# Mutating a nanobody against a plasmid stabilization protein

The target is a plasmid stabilization protein from Eubacteriales.

Target sequence: MIIEYLEAALSDLDNITDYYYITFGIDSAQKIYEQIRETVSRLERFPNSGTPSKDRLLKLLGYKEIYSGRFVIVYRADEGEGKVFINHIADTQTDYPNLFK

Starting nanobody, numbered sequentially along the chain: EVQVVESGGGLVQPGGSLRLSCAASGFTSSFSKYAIAWYRQAPGNQHERVAIIFDETVIAYRDSVKGRFTISRDNAKNTGYLQMNSLKSEDTAVYYCATSESPFILRDDRIKYWGQGTQVTVSS

Co-folded model of the target and the binder:
């Protein structure tokens, strides 16, 4: 299946890498970027490997979650389009419960 | 200093195809660490981002071009590409290749270096 980042997820990824770059430097930004990208890339072959969302409504809508260290990636696989849509990427220690409110 | 130069624009009939190239140079780190974006601007309109690529799995498209345009890059050649298929008259614009001054930046407000633009005209 093909990975597609929605604009919100792309913005999330950019905010994370920018934070690491400004705070810890280019090597840290590269490491966190590569860590998240590798986790997301597994969904190309294993789109159902994630856990159904803990939120009842999101679960009913078909959202799943995978974890990359402290980050959660919220996604939905669409087998009809052959795509995995990456909806959000969040730091589980800060703002995850508010992503869909 | 970072420089990007576009090529490959032209006149094409509706339904036709063009491939744009973006030659990049002057990065302080590897080209692979910088996002390449394509923007376009029609007369009287604001710039709009058409597509952005960081690597093979981090790609985004404007909704109006999804399924018709494909962004790619060849890091060995320091070159980005935009393959435009099934072109429509509303795709007529000047297309710009753009990139940031810093690695790992994908946001519009952090794009700093722009090419001169290449005209794409879709006309019967």
């Amino acid at each position: 299946m093909i990975i597609e980042y929605l604009e919100a997820a792309l913005s999330d990824l950019d905010n994370i890498t920018d934070y690491y770059y400004i705070t810890f430097g280019i090597d840290s930004a590269q490491k966190i970027y590569e860590q998240i990208r590798e986790t997301v890339s597994r969904l190309e072959r294993f789109p159902n490997s994630g856990t159904p969302s803990k939120d009842r409504l999101l679960k009913l809508l078909g959202y799943k979650e995978i974890y990359s260290g402290r980050f959660v990636i919220v996604y939905r696989a669409d087998e009809g389009e052959g795509k995995v849509f990456i909806n959000h990427i969040a730091d589980t220690q800060t703002d995850y419960p508010n992503l869909f409110k | 200093e970072v420089q990007v130069v576009e090529s490959g624009g032209g006149l094409v009939q509706p339904g036709g195809s063009l491939r744009l190239s973006c030659a990049a140079s002057g990065f302080t780190s590897s080209f692979s660490k910088y996002a390449i974006a394509w923007y376009r601007q029609a007369p009287g309109n604001q710039h709009e981002r058409v597509a952005i690529i960081f690597d093979e799995t981090v790609i985004a498209y404007r909704d109006s071009v999804k399924g018709r345009f494909t962004i790619s890059r060849d890091n060995a050649k320091n070159t980005g590409y935009l393959q435009m298929n099934s072109l429509k008259s509303e795709d007529t614009a000047v297309y710009y290749c753009a990139t940031s001054e810093s690695p790992f930046i994908l946001r519009d407000d952090r794009i700093k270096y722009w090419g001169q633009g290449t005209q794409v005209t879709v006309s019967s």

Every structure and every effect on binding described here comes from computation, not experiment.

## Trial 1: Thr57→Asn

Binder Thr57, in CDR2, rests against target Arg37. Replacing it with asparagine is predicted to leave binding about the same, so the starting design remains the incumbent. Asn57 keeps that contact, although binder Val58 loses touch with target Leu13. One small polar residue seems to serve as well as the other.

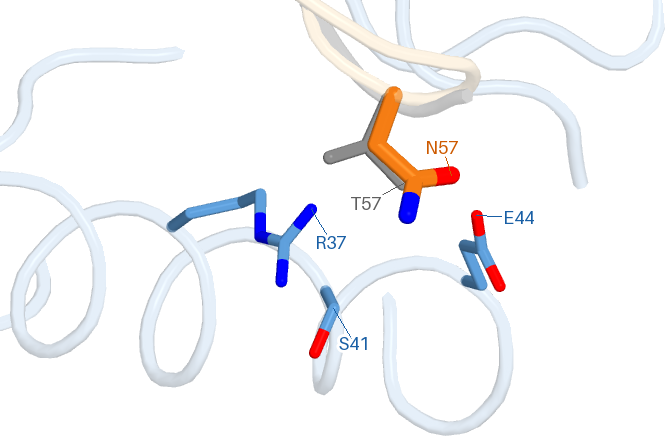
Thr57→Asn near target Arg37, Ser41 and Glu44, with the old side chain gray, the new one orange and target residues blue. Throughout, dashed lines are the polar contacts of just the one model drawn; the text goes by what most predictions agree on, which may be fewer bonds.

## Trial 2: Lys33→Asp

In CDR1, binder Lys33 hydrogen-bonds to target Gln30, and aspartate reverses its charge. The mutation is predicted to impair binding and is dropped. No reliable bound structure emerges, so the cause is uncertain, but a short acidic side chain may suit this spot poorly.

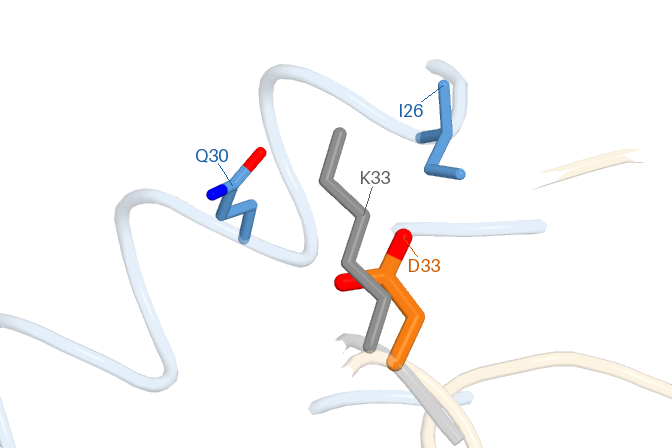
Lys33→Asp beside target Ile26 and Gln30.

## Trial 3: Asp55→Gln

Binder Asp55, in CDR2, forms a salt bridge with target Arg37 and a hydrogen bond with target Tyr33. Glutamine is expected to reduce affinity, and the incumbent stays. The variant cannot be placed on the target with confidence. Glutamine is both neutral and longer, and either difference could be responsible.

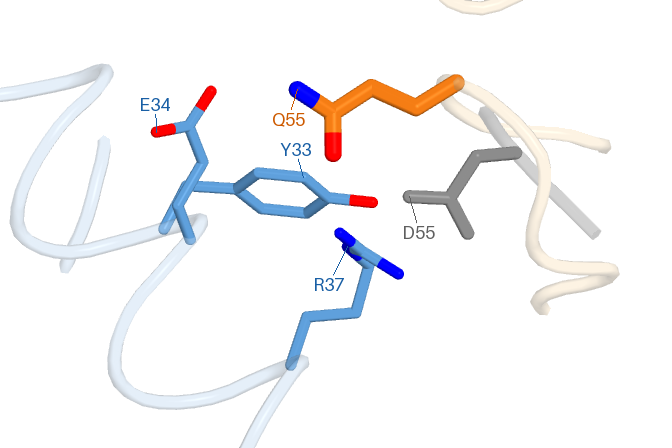
Asp55→Gln laid onto the incumbent's pose, with target Tyr33, Glu34 and Arg37.

## Trial 4: Lys33→Leu

Leucine replaces binder Lys33, the hydrogen-bond partner of target Gln30. Predicted binding hardly changes, and lysine is retained. Leu33 only grazes target Ile26 and Gln30. The hydrogen bond thus appears dispensable, which suggests that aspartate's penalty comes from what it introduces.

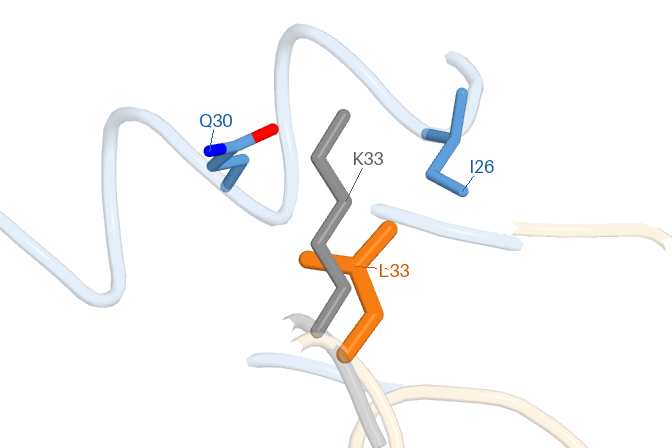
Lys33→Leu beside target Ile26 and Gln30.

## Trial 5: Val58→Ile

Binder Val58, in CDR2, sits among target Tyr5, Leu13, Tyr33 and Arg37. Isoleucine, one carbon larger, is expected to give similar affinity and is not adopted. It touches the same residues except Arg37, so the added bulk apparently finds nothing more to grip.

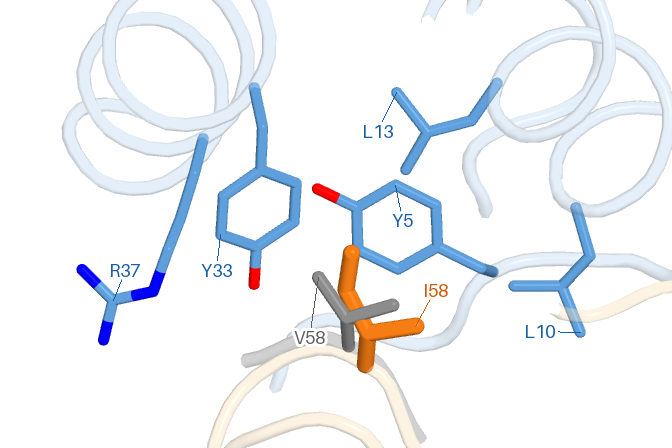
Val58→Ile among target Tyr5, Leu10, Leu13, Tyr33 and Arg37.

## Trial 6: Arg110→Asn

In CDR3, binder Arg110 forms a salt bridge with target Asp18. With asparagine there, predicted binding is about equal, and the incumbent stands.

Asn110 has no stable target contact. Elsewhere, binder Ile59 gains a backbone hydrogen bond with target Tyr5 and binder Tyr61 meets target Glu4, while binder Lys33 and Val58 release target Gln30 and Arg37, respectively. The gains may offset the losses.

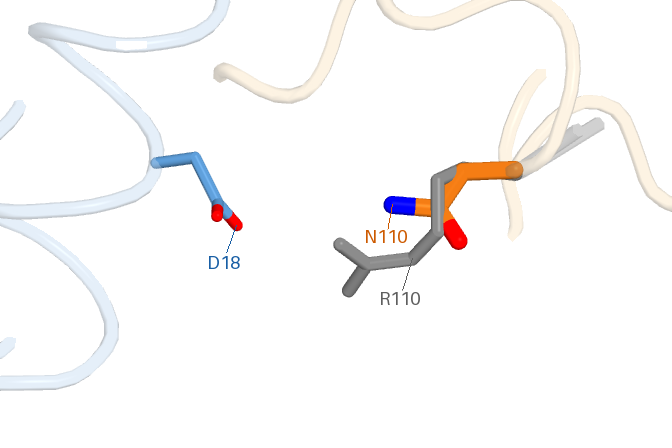
Arg110→Asn with target Asp18.

## Trial 7: Ile52→Leu

Binder Ile52, in CDR2, just brushes target Leu10. Its isomer leucine is expected to make little difference to affinity, so isoleucine stays. Leu52 makes no lasting contact, and binder Val58 parts from target Arg37. Neither lost contact seems to contribute much in this design.

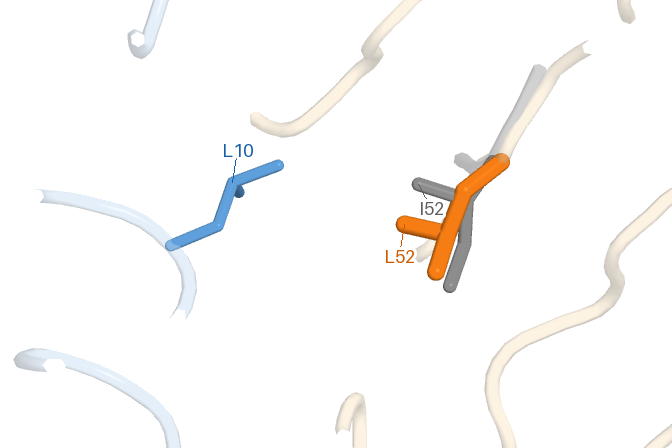
Ile52→Leu with target Leu10.

## Trial 8: Leu106→Phe

Binder Leu106, in CDR3, lies against target Leu10 and Asp14, and its backbone hydrogen-bonds to that aspartate. Phenylalanine leaves predicted binding essentially unchanged and is not kept. It exchanges target Leu10 for Leu13 while preserving both interactions with Asp14, probably an even trade of hydrophobic surface.

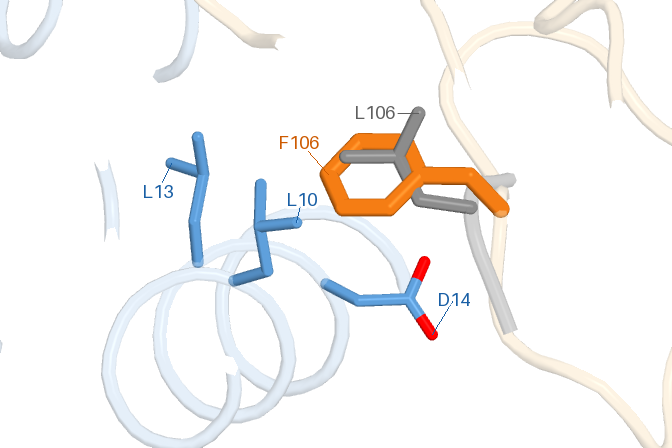
Leu106→Phe near target Leu10, Leu13 and Asp14.

## Trial 9: Leu106→Val

Valine shortens the same binder side chain where it meets target Leu10 and Asp14. Affinity is expected to hold steady, and the incumbent keeps leucine. Val106 retains the packing and the backbone hydrogen bond. Since that bond needs no particular side chain, it may explain why hydrophobic residues of different sizes are tolerated.

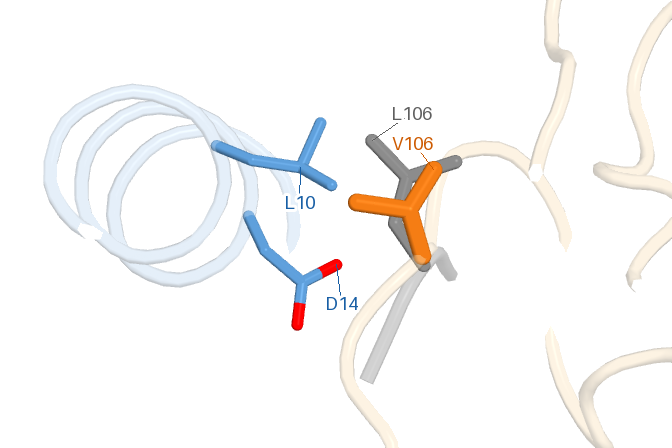
Leu106→Val near target Leu10 and Asp14.

## Trial 10: Thr57→Ile

Binder Thr57, which touches target Arg37, becomes the larger, nonpolar isoleucine. This mutation is predicted to improve binding, and the variant becomes the incumbent.

Ile57 keeps Arg37 and also reaches target Ile3, Ser41 and Glu44. Binder Ile59 now pairs backbone to backbone with Tyr5 in the target's strand, binder Ala60 leans on that tyrosine, and binder Asp55 packs against target Arg37. Binder Val58 and Phe104 lose contact with target Arg37 and Ala29, respectively. Because asparagine brings no gain here, the likely benefit is extra nonpolar surface that helps seat CDR2 along the strand.

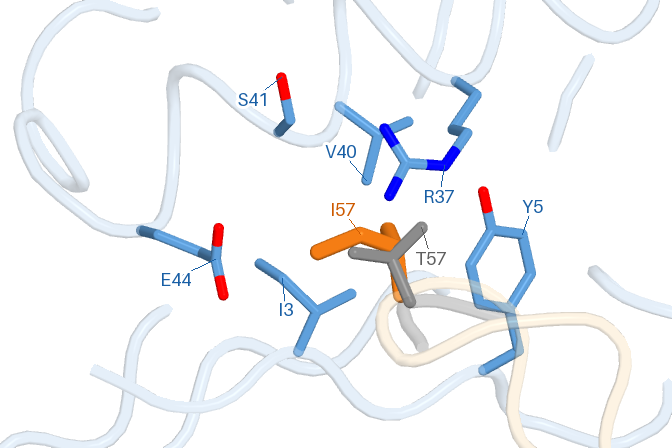
Thr57→Ile with target Ile3, Tyr5, Arg37, Val40, Ser41 and Glu44.

## Trial 11: Phe104→Gly

Binder Phe104, in CDR3, presses against target Ile26, Gln30 and Tyr33. Glycine, which has no side chain, is predicted to impair binding severely and is rejected. The model settles on no dependable arrangement. Lost packing and a more flexible loop are both plausible causes.

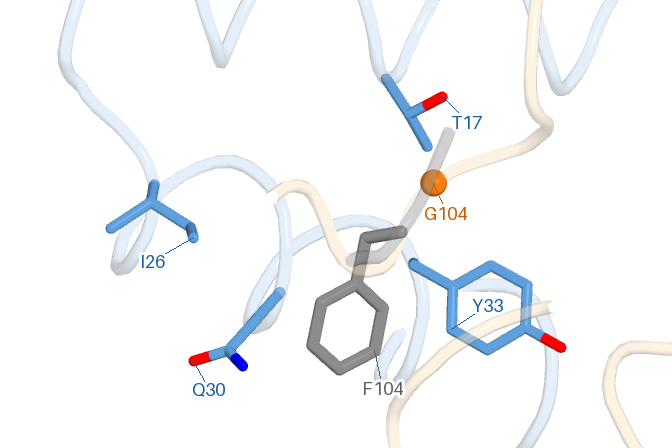
Phe104→Gly with target Thr17, Ile26, Gln30 and Tyr33.

## Trial 12: Asp55→Glu

Binder Asp55 hydrogen-bonds to target Tyr33 and meets target Arg37 through packing and a salt bridge. Glutamate keeps the charge and adds a methylene group. It is expected to reduce affinity sharply, so aspartate stays. The variant's binding geometry is unresolved, but charge alone appears insufficient: the carboxylate probably has to sit close to the backbone.

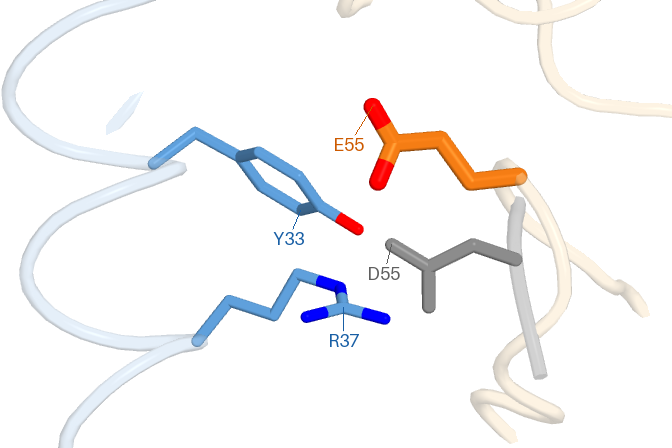
Asp55→Glu laid onto the incumbent's pose, with target Tyr33 and Arg37.

## Trial 13: Ile59→Met

Binder Ile59, in CDR2, shares a backbone hydrogen bond with target Tyr5. No clear change in binding is predicted for methionine, and the incumbent remains. Met59 only skims the tyrosine, and binder Ala60 loses its contact with it. The contacts do not explain why these losses cost so little.

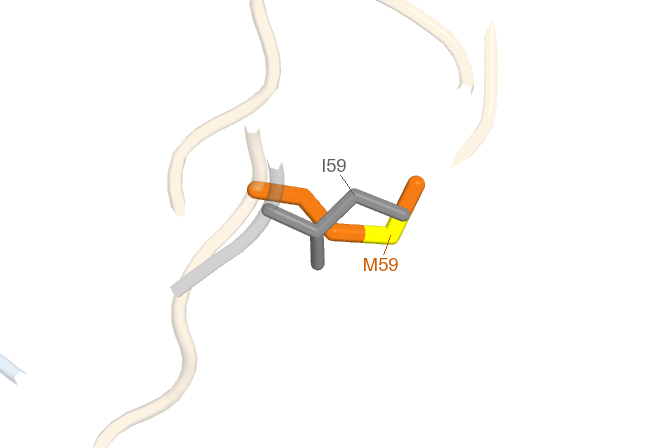
Ile59→Met, with no target residue close enough to be drawn.

## Trial 14: Val58→Thr

In the incumbent, binder Val58 contacts target Tyr5, Leu13 and Tyr33. Threonine has nearly the same shape, with a hydroxyl in place of one methyl. It is expected to enhance affinity greatly and joins Ile57 in the incumbent.

Thr58 still rests on Tyr5, but gives up packing against Leu13 and Tyr33 for a hydrogen bond to Tyr33. Given the neutral result with isoleucine, a well-placed polar group seems more valuable here than bulk. Tyrosine offers a hydroxyl as well as a ring, so an aromatic patch can reward a polar partner.

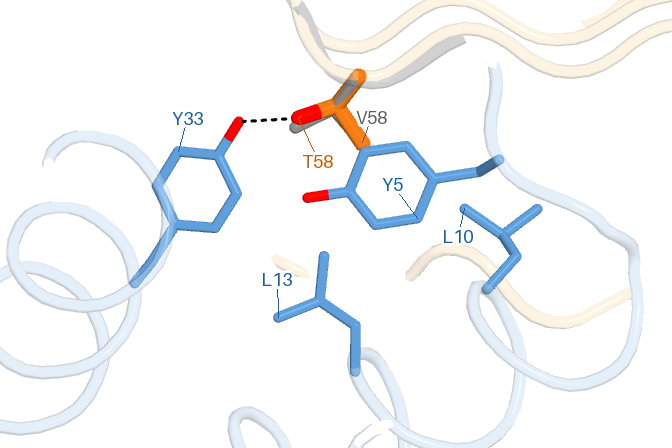
Val58→Thr among target Tyr5, Leu10, Leu13 and Tyr33.

## Trial 15: Phe104→Glu

Binder Phe104 touches target Ile26, Gln30 and Tyr33 and makes a backbone hydrogen bond to target Thr17. Exchanging it for the flexible, charged glutamate is predicted to improve binding, and the mutation is carried forward.

Glu104 itself contacts only Ile26. However, binder Glu101 gains a backbone hydrogen bond to target Gln30, binder Pro103 settles against that glutamine, and binder Tyr61 meets target Glu4, while binder Ala60 leaves target Tyr5. The benefit may be indirect: glutamate could let its neighbours fit better while restraining the loop more than glycine does.

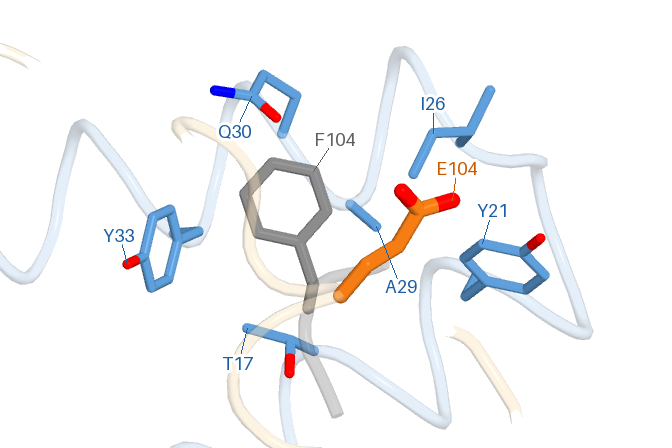
Phe104→Glu with target Thr17, Tyr21, Ile26, Ala29, Gln30 and Tyr33.

## Trial 16: Ala60→Lys

Binder Ala60, in CDR2, now lies against target Leu10. Lysine at this position is predicted to impair binding heavily, and the incumbent is unchanged. No trustworthy model of the complex results. A long, charged side chain probably cannot fit where a methyl group meets a hydrophobic surface.

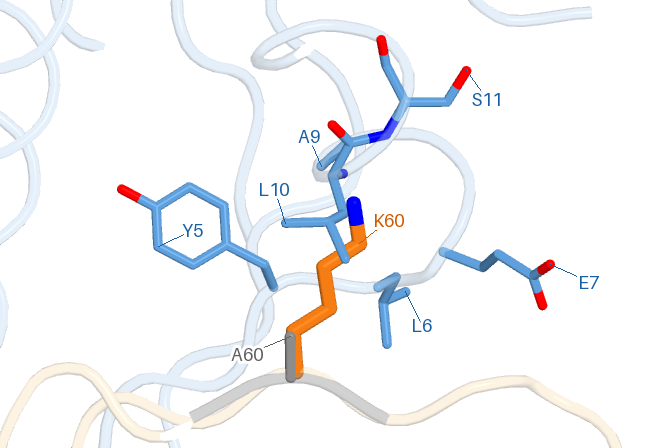
Ala60→Lys laid onto the incumbent's pose, with target Tyr5, Leu6, Glu7, Ala9, Leu10 and Ser11.

## Trial 17: Glu104→Ile

Binder Glu104, in contact with target Ile26, becomes hydrophobic isoleucine. The change is expected to reduce affinity greatly, so glutamate is kept.

Ile104 meets target Thr17, Gln30 and Tyr33, and the nanobody shifts on the target. Binder Asp55 gains a hydrogen bond to target Tyr33 and packing with target Arg37, and binder Glu56 forms a salt bridge with that arginine. Meanwhile, binder Arg49 and Phe54 both lose target Leu10, and Phe54 also loses target Tyr5. Isoleucine, branched near the backbone, may force a placement whose new contacts cannot repay the lost packing.

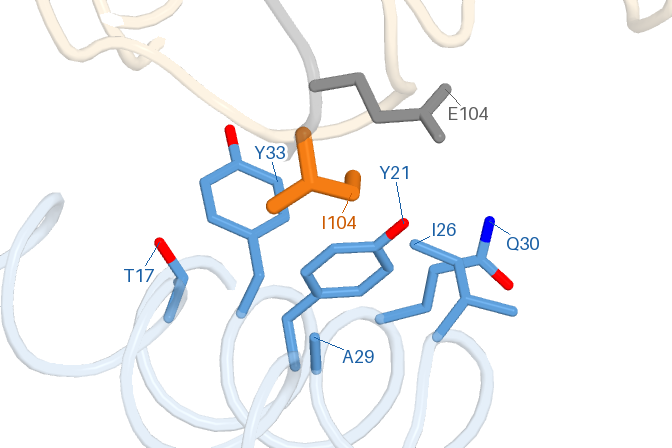
Glu104→Ile with target Thr17, Tyr21, Ile26, Ala29, Gln30 and Tyr33.

## Trial 18: Ser102→Met

Binder Ser102, in CDR3, makes only glancing contact with target Gln30 and Tyr33. Predicted affinity with methionine is comparable, so serine remains.

Met102 lies against Tyr33, binder Phe54 and Ala60 reach target Leu13 and Tyr5, respectively, and binder Glu104 hydrogen-bonds to target Gln30. In exchange, target Arg37 loses its packing with binder Phe54 and its salt bridge with binder Asp55, and binder Glu101 loses its bond to target Gln30. These changes appear to cancel.

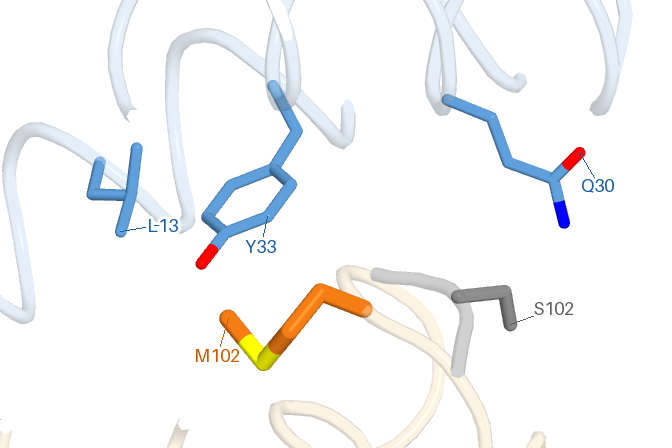
Ser102→Met near target Leu13, Gln30 and Tyr33.

## Trial 19: Asp55→His

Histidine replaces binder Asp55, the salt-bridge partner of target Arg37. This is predicted to impair binding strongly, and the mutation is discarded. His55 scarcely reaches the arginine, and binder Leu106 loses contact with target Tyr33.

Glutamine, glutamate and histidine are all larger than aspartate, and all fare worse. Since the Ser102→Met variant loses the salt bridge without a net penalty, compact size may matter here at least as much as charge.

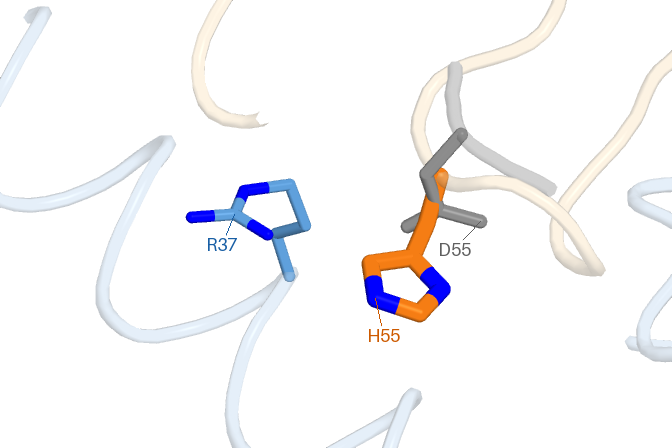
Asp55→His with target Arg37.

## The final design: Thr57→Ile + Val58→Thr + Phe104→Glu

The best design overall carries these three mutations. Together they are expected to enhance affinity greatly over the starting nanobody, and the interface is modelled with confidence.

Final sequence: EVQVVESGGGLVQPGGSLRLSCAASGFTSSFSKYAIAWYRQAPGNQHERVAIIFDEITIAYRDSVKGRFTISRDNAKNTGYLQMNSLKSEDTAVYYCATSESPEILRDDRIKYWGQGTQVTVSS

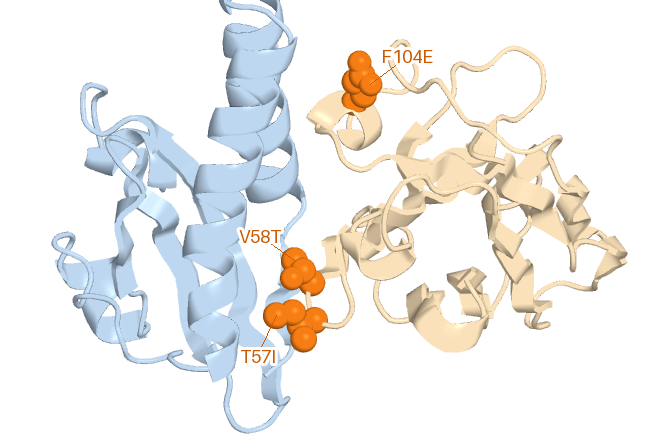
The whole final complex, with the target pale blue, the binder pale orange and the side chains that differ from the start as orange spheres.

## What this target wants from a binder

The predictions favor a CDR2 that runs along the target's strand, with binder Ile57 and Ile59 bonding backbone to backbone with target Ile3, and Ile59 also with target Tyr5. They prefer nonpolar isoleucine at binder position 57, small hydroxyl-bearing threonine at 58, and compact aspartate at 55, facing target Arg37. Binder Arg49, Ile52, Phe54 and the small Ala60 cover target Leu10.

In CDR3, the models favor glutamate at 104, with binder Glu101 and Pro103 engaging target Gln30. Binder position 106 accepts hydrophobic side chains of several sizes. Binder Arg107 pairs with target Asp14 and Asp18, though no mutation tests it, while binder Arg110 appears replaceable, at least in the starting design.

The predictions argue against larger residues at binder position 55, lysine at 60, glycine or isoleucine at 104, and aspartate at 33.